# Shaping a nanobody against LptC

The target was a Bacteroidota LptC, the periplasmic protein of the lipopolysaccharide export ABC transporter, possibly just one domain of it: MFSLASDFGSLSIKRPEKEITPYEGPILRAENIETSYSDSAKIVVKLLAPLRFDYASGNLEFPEGLEIQFFDKKEQLETKLTADKGYYNKEQNLYTASGNVLVENIQQKRVLRTEILHWKPIERLVFTKEKVHITTPKDELFGIGLEALQDLSRYKIIQPTGVLAVD

The starting binder was a 120-residue nanobody: QVQLQESGGGLVQAGGSLRLSCAASGSIDSDSQMGWYRQAPGKQRELVAHSGGFISETYADSVKGRFTISRDNAKNTVYLQMNSLKPEDTAVYYCNAIDLEDSTIVAEYWGQGTQVTVSS

Computed backbone of the complex, before any changes:
Amino acid sequence: MFSLASDFGSLSIKRPEKEITPYEGPILRAENIETSYSDSAKIVVKLLAPLRFDYASGNLEFPEGLEIQFFDKKEQLETKLTADKGYYNKEQNLYTASGNVLVENIQQKRVLRTEILHWKPIERLVFTKEKVHITTPKDELFGIGLEALQDLSRYKIIQPTGVLAVD
Amino acid sequence: QVQLQESGGGLVQAGGSLRLSCAASGSIDSDSQMGWYRQAPGKQRELVAHSGGFISETYADSVKGRFTISRDNAKNTVYLQMNSLKPEDTAVYYCNAIDLEDSTIVAEYWGQGTQVTVSS
């Protein structure tokens, strides 16, 4: 004796399909955000931004800038990424930083400058097809395209275009 | 348009080995990223192993030391060697490829999946 409260055919009163205009703007606005990501109770990443828009898709936008701080196993600041804007694609678990992107590894004194940089947090990988400028204590390296670990401990410039030795 | 085809799944006893293959068809850049993900019933899809185009390999903690990702770029194929298999490795394994089409668009492709079943 299993039965739904409504009989299938006779209770299927077709209501007019509501005309739904999809709202495609943000569903939440957050100011002066600081988001901490922890692994095994240790902070490994902090994300700071003056403004974050949240979308129904789970995507995020950072229209007024983005700072990402990467911490080593001793919870000390190891690498910092800054940019004029940021975007998070939830489906791909992928951040994109754009505008005056700067990545600084503090101890190794390696600095990456570019205009667009993609970041996959789980893989700890950053990459771009834009022009890149890497400064090290010995050299300035120039090229088009980059694949790197997020702390810049290993990297490959896809199309190197120049090297300048530091005096 | 890229299509990914996995092969090599099957049934194996605990402690055994399997090798998964994923062939990419179509045009894919040499700096593409490829990887393996898995989904057990009732669980979220999770990373297993990821290969960057050039410099990195990343493994989930649960498979480090047992699984090895490798690539044959001439064949546009990525492999997953799975050793010392455990029942908790039972899942559908999916191949993934990421290709950067321009400065702002990251194209992502998924295979259909191949079942791996590890019996105790």

The site lay mostly on the target's strands, where Leu94, His118, Leu125 and Phe127 offered packing surfaces among charged residues such as Lys120 and Glu147, with Glu123 and Lys129 in nearby loops. The nanobody's CDR2 lay against the target's Glu147 and Arg154, while CDR3 reached from Gln92 to Glu130.

All structures and outcomes here came from computation, not measurement, and real binding may differ. Numbering runs sequentially along each chain, without an antibody scheme. Every mutation was in the nanobody, and each variant was built on the current lead, the best design up to then.

## 1. Asp29 and Thr104

With Asp29 to Glu in CDR1 and Thr104 to Ser in CDR3, predicted binding was essentially unchanged, and the starting design remained the lead. The longer glutamate lost the salt bridge to the target's Lys129, suggesting that this pairing was dispensable. Serine, like threonine, only grazed the target's Ile116 and His118.

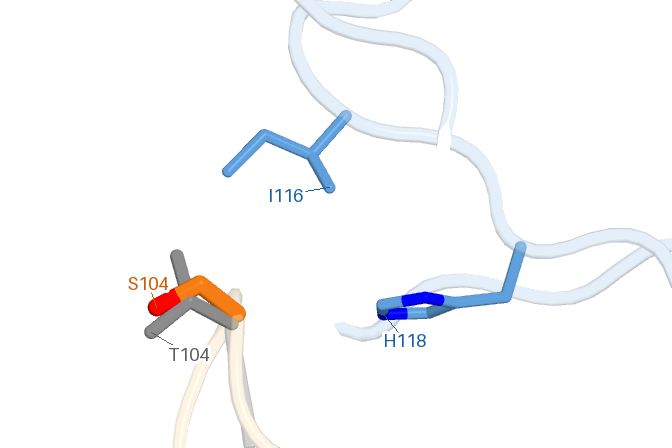
Thr104 to Ser beside Ile116 and His118, with the old side chain gray, the new one orange and target residues blue. Only one of the repeated predictions is pictured each time, with dashes for its possible hydrogen bonds; the text counts only contacts that most of the models share.

## 2. Ser103 and Val106

Ser103 to Gly and Val106 to Leu, both in CDR3, were predicted to impair binding severely. Ser103 had hydrogen-bonded to the target's His118 and Glu130, while Val106 rested against Leu94 and His118, with a backbone bond to Gln92. The variant could not be placed reliably, so blame on the lost hydroxyl or the larger leucine remained conjecture.

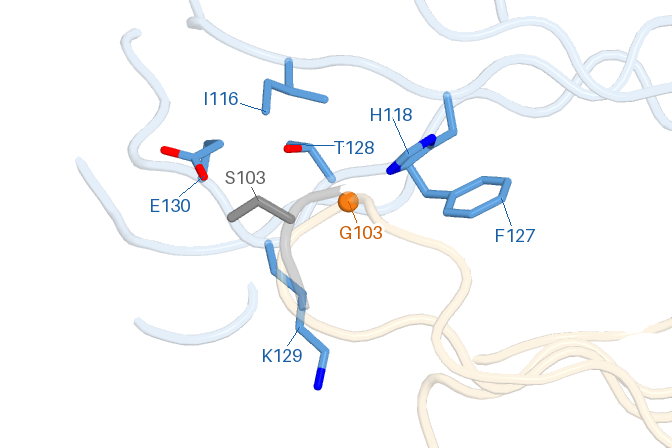
Ser103 to Gly, laid onto the earlier design's pose, near the target's His118 and Glu130.

## 3. Gln33 and Ile55

Gln33 to Tyr in CDR1 with Ile55 to His in CDR2 scored far below the current lead. Gln33 had touched the target's Leu125 and Phe127, and Ile55 had nestled among Leu125, Ala148, Leu149 and Tyr155. No dependable complex emerged, though a polar ring plausibly suited that largely hydrophobic niche poorly.

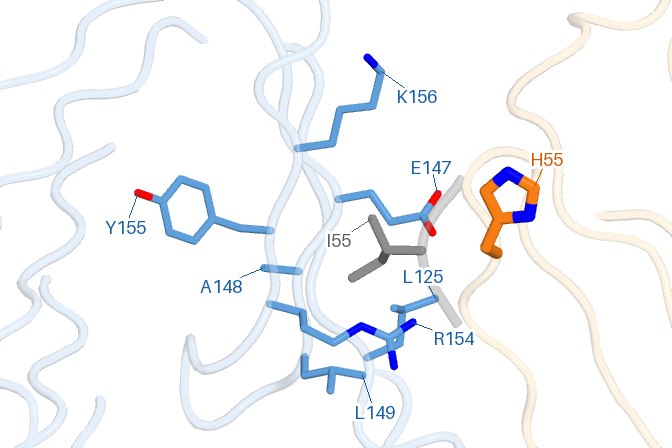
Ile55 to His, laid onto the earlier design's pose, among the target's Leu125, Leu149 and Tyr155.

## 4. Gly53 and Asp102

Predicted binding improved with Gly53 to Ala in CDR2 and Asp102 to Ser in CDR3, and both were carried forward. Alanine kept the backbone hydrogen bond to the target's Glu147, perhaps while stiffening the loop. Serine brushed Lys129, where aspartate had made no lasting contact. These small differences did not clearly explain the gain.

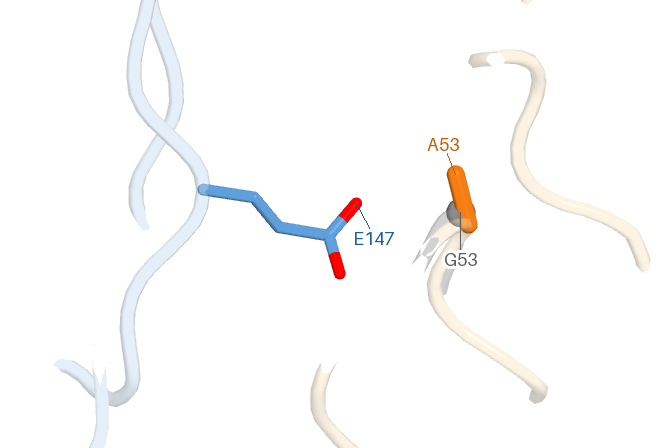
Gly53 to Ala next to the target's Glu147.

## 5. Gln33 and Phe54

Gln33 to Met and Phe54 to Tyr together outperformed the current lead in silico and were adopted. Methionine no longer leaned on the target's Leu125 but offered a flexible, nonpolar partner to Phe127. In CDR2, tyrosine preserved phenylalanine's contacts with Glu147, Lys156 and Ile158. The nanobody's Glu108 also gained a salt bridge to the target's Lys120, which may have contributed.

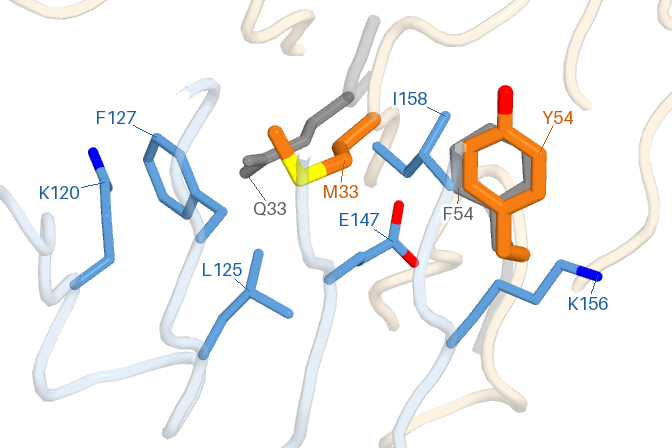
Phe54 to Tyr and Gln33 to Met, with the target's Phe127, Glu147, Lys156 and Ile158.

## 6. Ser103 and Val106

Ser103 to Thr with Val106 to Arg sharply reduced predicted binding, and the binding geometry was left uncertain. Threonine retained a hydroxyl but added a branch near the target's Glu130. Arginine put a long, charged chain where valine had met Leu94 and His118. Either could have disturbed the fit.

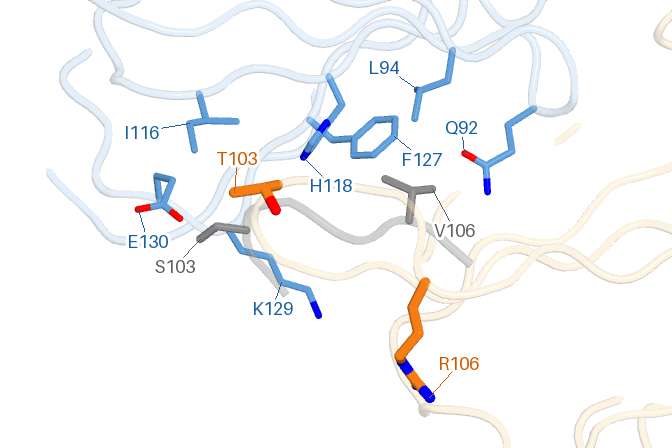
Ser103 to Thr and Val106 to Arg near the target's Leu94, His118 and Glu130.

## 7. Thr58 and Ser102

Thr58 to Ile in CDR2 and Ser102 to Asn underperformed in silico. Isoleucine traded light contact with the target's Glu123 and Arg124 for packing against Leu149, while position 102 still skimmed Lys129. The new hydrophobic contact was not enough, possibly because threonine's small, polar side chain better suited these charged neighbors.

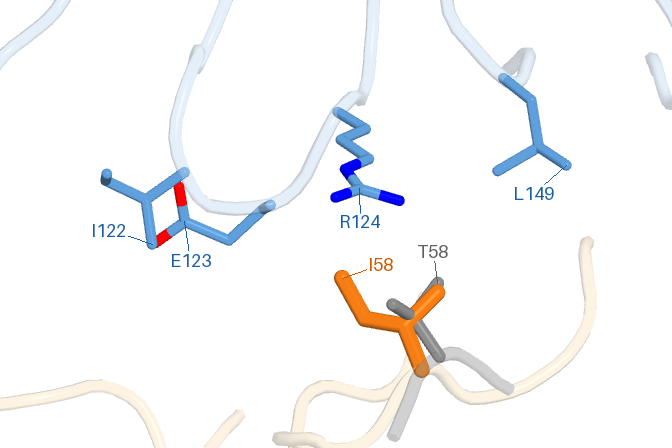
Thr58 to Ile near the target's Glu123, Arg124 and Leu149.

## 8. Gly52 and Ile55

The CDR2 pair Gly52 to Asn and Ile55 to Val scored below the current lead. Asparagine only grazed the target's Leu125 and Glu147, and the shorter valine lost touch with Ala148. Nanobody positions 53, 54 and 55 all lost their backbone hydrogen bonds to Glu147, and the binder's Asp31 drew close to that like charge. The loop had apparently slipped from its seat.

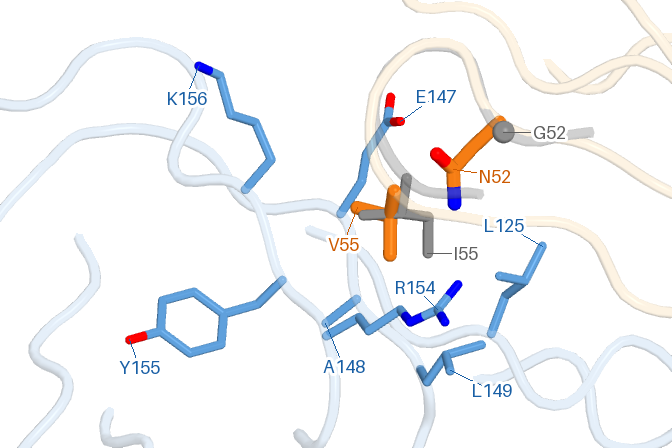
Ile55 to Val and Gly52 to Asn beside the target's Leu125, Glu147 and Ala148.

## 9. Met33 and Ile55

Met33 to His and Ile55 to Leu were predicted to impair binding greatly. Histidine still met the target's Phe127 and added a hydrogen bond to Glu147. Leucine kept its backbone bond to Glu147, gaining Leu149 as a neighbor and losing Lys156. The contacts alone did not account for so large a drop.

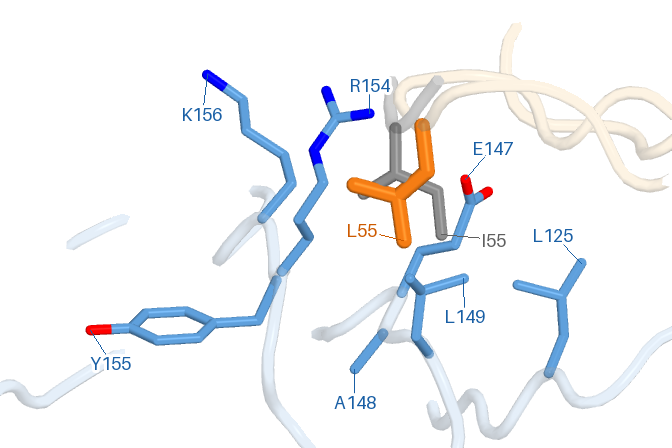
Ile55 to Leu among the target's Glu147, Leu149 and Lys156.

## 10. Gly52 and Thr58

Gly52 to Arg with Thr58 to Asn underperformed badly in silico. Glycine had sat lightly against the target's Glu147, whereas arginine reached Leu125 and hydrogen-bonded to the backbone of Glu123. Asparagine only brushed Ile122 and Glu123. Despite the added bond, CDR2 may have had little room for a side chain at position 52.

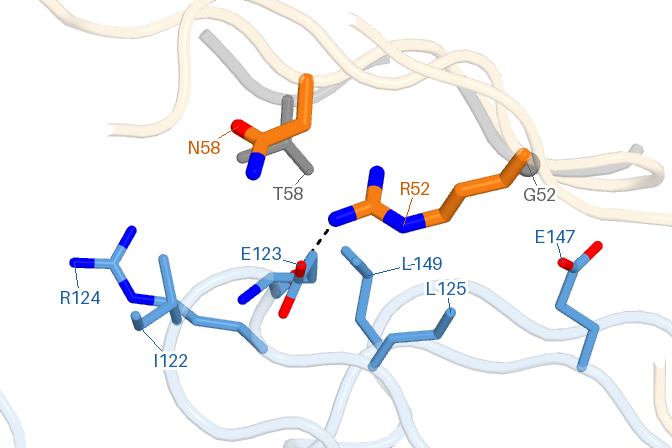
Gly52 to Arg and Thr58 to Asn near the target's Glu123, Leu125 and Glu147.

## 11. Ser102 and Val106

Predicted binding fell steeply with Ser102 to Trp and Val106 to Ser, and no trustworthy placement was found. Tryptophan added bulk near the target's Lys129, while serine removed the nonpolar surface that had faced Leu94 and His118. If position 106 was responsible, shrinking it served no better than enlarging it.

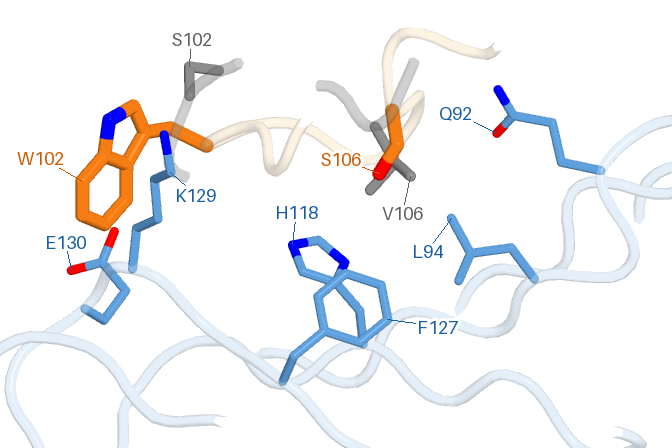
Val106 to Ser and Ser102 to Trp near the target's Leu94, His118 and Lys129.

## 12. Glu101 and Ile105

Glu101 to Leu and Ile105 to Thr, both in CDR3, were predicted to improve binding and entered the lead. Leucine, like glutamate, made only glancing contact with the target's Lys129, and neither residue at 105 engaged the target steadily. The contacts offered no explanation, though the loop's own shape might have benefited.

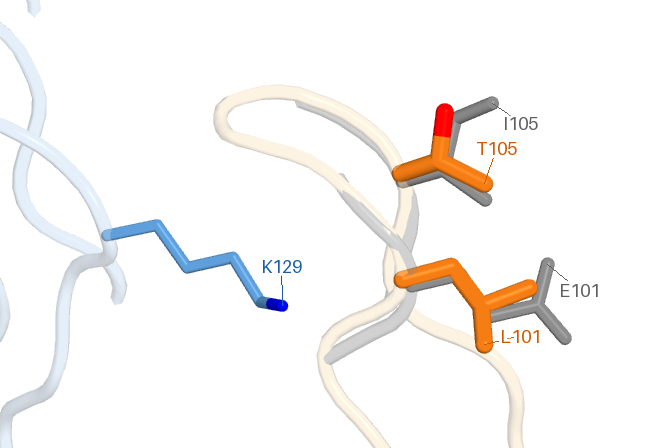
Glu101 to Leu and Ile105 to Thr, with the target's Lys129.

## 13. Ser56 and Val106

Ser56 to Asp in CDR2 with Val106 to Tyr scored far below the current lead. Aspartate turned a hydrogen bond with the target's Arg154 into a salt bridge. Tyrosine met Gln92 and Leu94 but gave up valine's packing with His118, and the binder's Thr58 lost a bond to the Glu123 backbone. Charge pairing apparently could not offset the altered fit.

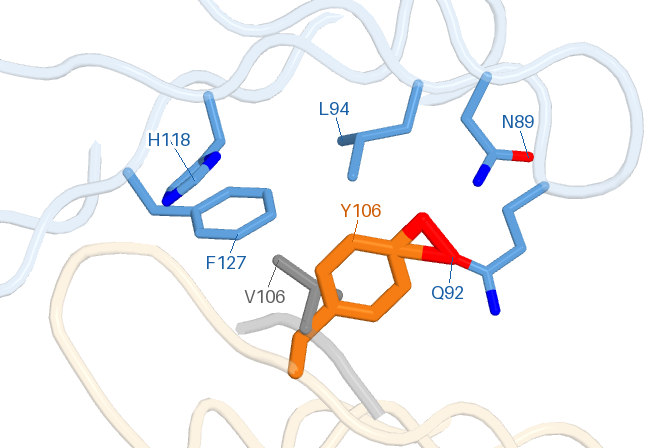
Val106 to Tyr beside the target's Gln92, Leu94 and His118.

## 14. Gly52 and Ser56

Gly52 to Leu and Ser56 to Asn greatly reduced predicted binding. Asparagine preserved serine's contacts with the target's Arg154, and leucine settled against Leu125 and Ala148. However, the nanobody's Tyr54 lost its hold on Glu147 and Ile158, again suggesting that bulk at position 52 displaced the loop.

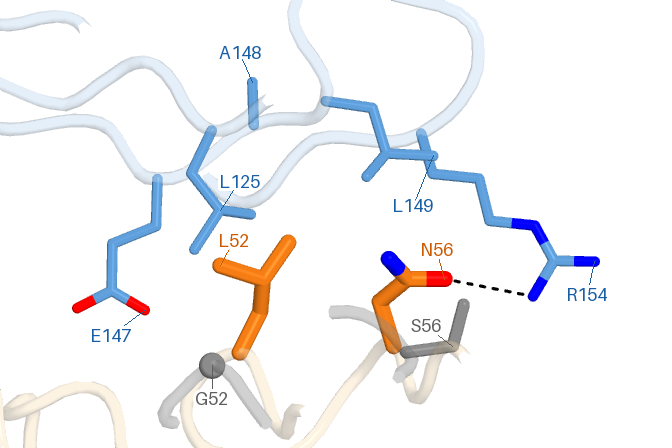
Gly52 to Leu and Ser56 to Asn near the target's Leu125, Ala148 and Arg154.

## 15. Thr58 and Ser103

Thr58 to Leu with Ser103 to Gly underperformed in silico by a wide margin. Leucine touched the target's Glu123 but could not reproduce threonine's hydrogen bond to its backbone. Glycine kept the backbone bond to His118 and lost Glu130, while the binder's Leu100 left Phe127. A regained salt bridge from the binder's Asp29 to Lys129 did not compensate, so the missing hydroxyls probably mattered more.

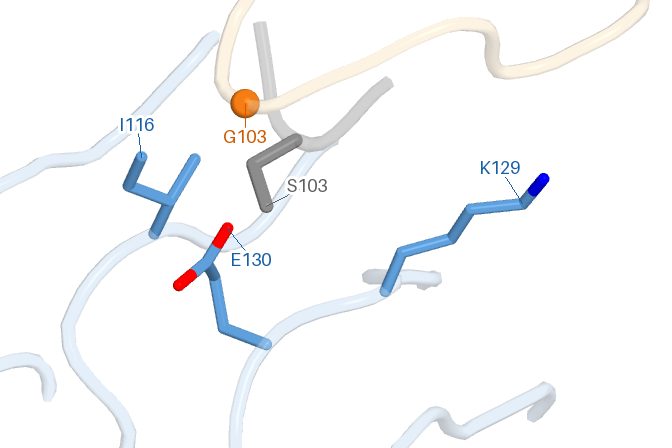
Ser103 to Gly near the target's Ile116, Lys129 and Glu130.

## 16. Ser32 and Glu57

Ser32 to Ala in CDR1 and Glu57 to Pro in CDR2 scored above the current lead and were kept. Position 32 stayed clear of the target. Unlike glutamate, proline made a backbone hydrogen bond to the target's Arg154, necessarily through its carbonyl, and its ring may have steadied the loop. The binder's Thr58 exchanged its bond to the Glu123 backbone for one to Arg154.

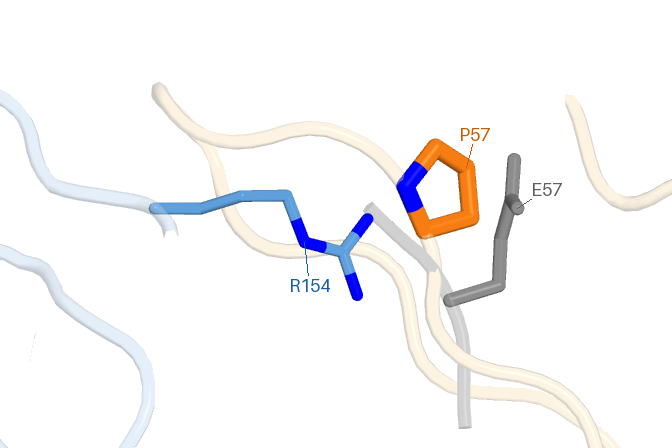
Glu57 to Pro beside the target's Arg154.

## The resulting design

Variant 16 was the best overall, scoring far above the start with a confidently predicted interface. It carried Ala32, Met33, Ala53, Tyr54, Pro57, Leu101, Ser102 and Thr105.

Its sequence was: QVQLQESGGGLVQAGGSLRLSCAASGSIDSDAMMGWYRQAPGKQRELVAHSGAYISPTYADSVKGRFTISRDNAKNTVYLQMNSLKPEDTAVYYCNAIDLLSSTTVAEYWGQGTQVTVSS

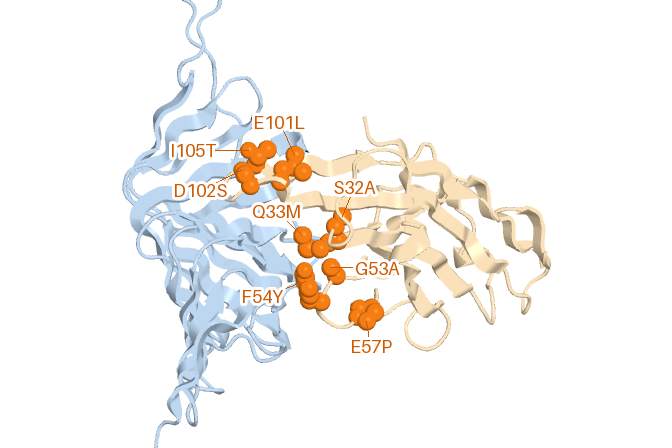
The final complex, with the target pale blue, the nanobody pale orange and side chains that differ from the start as orange spheres.

## What LptC wants from a binder

Because mutations came in pairs, preferences at single positions remained inferences. In CDR2, the predictions favored backbone bonds from positions 53–55 to the target's Glu147, and bonds from 56–58 to Arg154. That arrangement went with glycine at 52, alanine at 53, an aromatic ring at 54, isoleucine at 55, and small hydroxyl side chains flanking Pro57.

In CDR3, they favored Leu100 against the target's His118 and Phe127, Ser103 bonded to His118 and Glu130, compact, nonpolar Val106 against Leu94, and acidic Glu108 opposite Lys120. The binder's Met33 covered Phe127, while framework residues Tyr37 and Leu47 held the target's Glu123 and Ile122.

The predictions argued against adding a side chain at 52 or replacing Ile55, Thr58, Ser103 or Val106, since every variant that did so scored lower. An extra salt bridge or hydrophobic contact did not appear worth disturbing the close fit of the loops.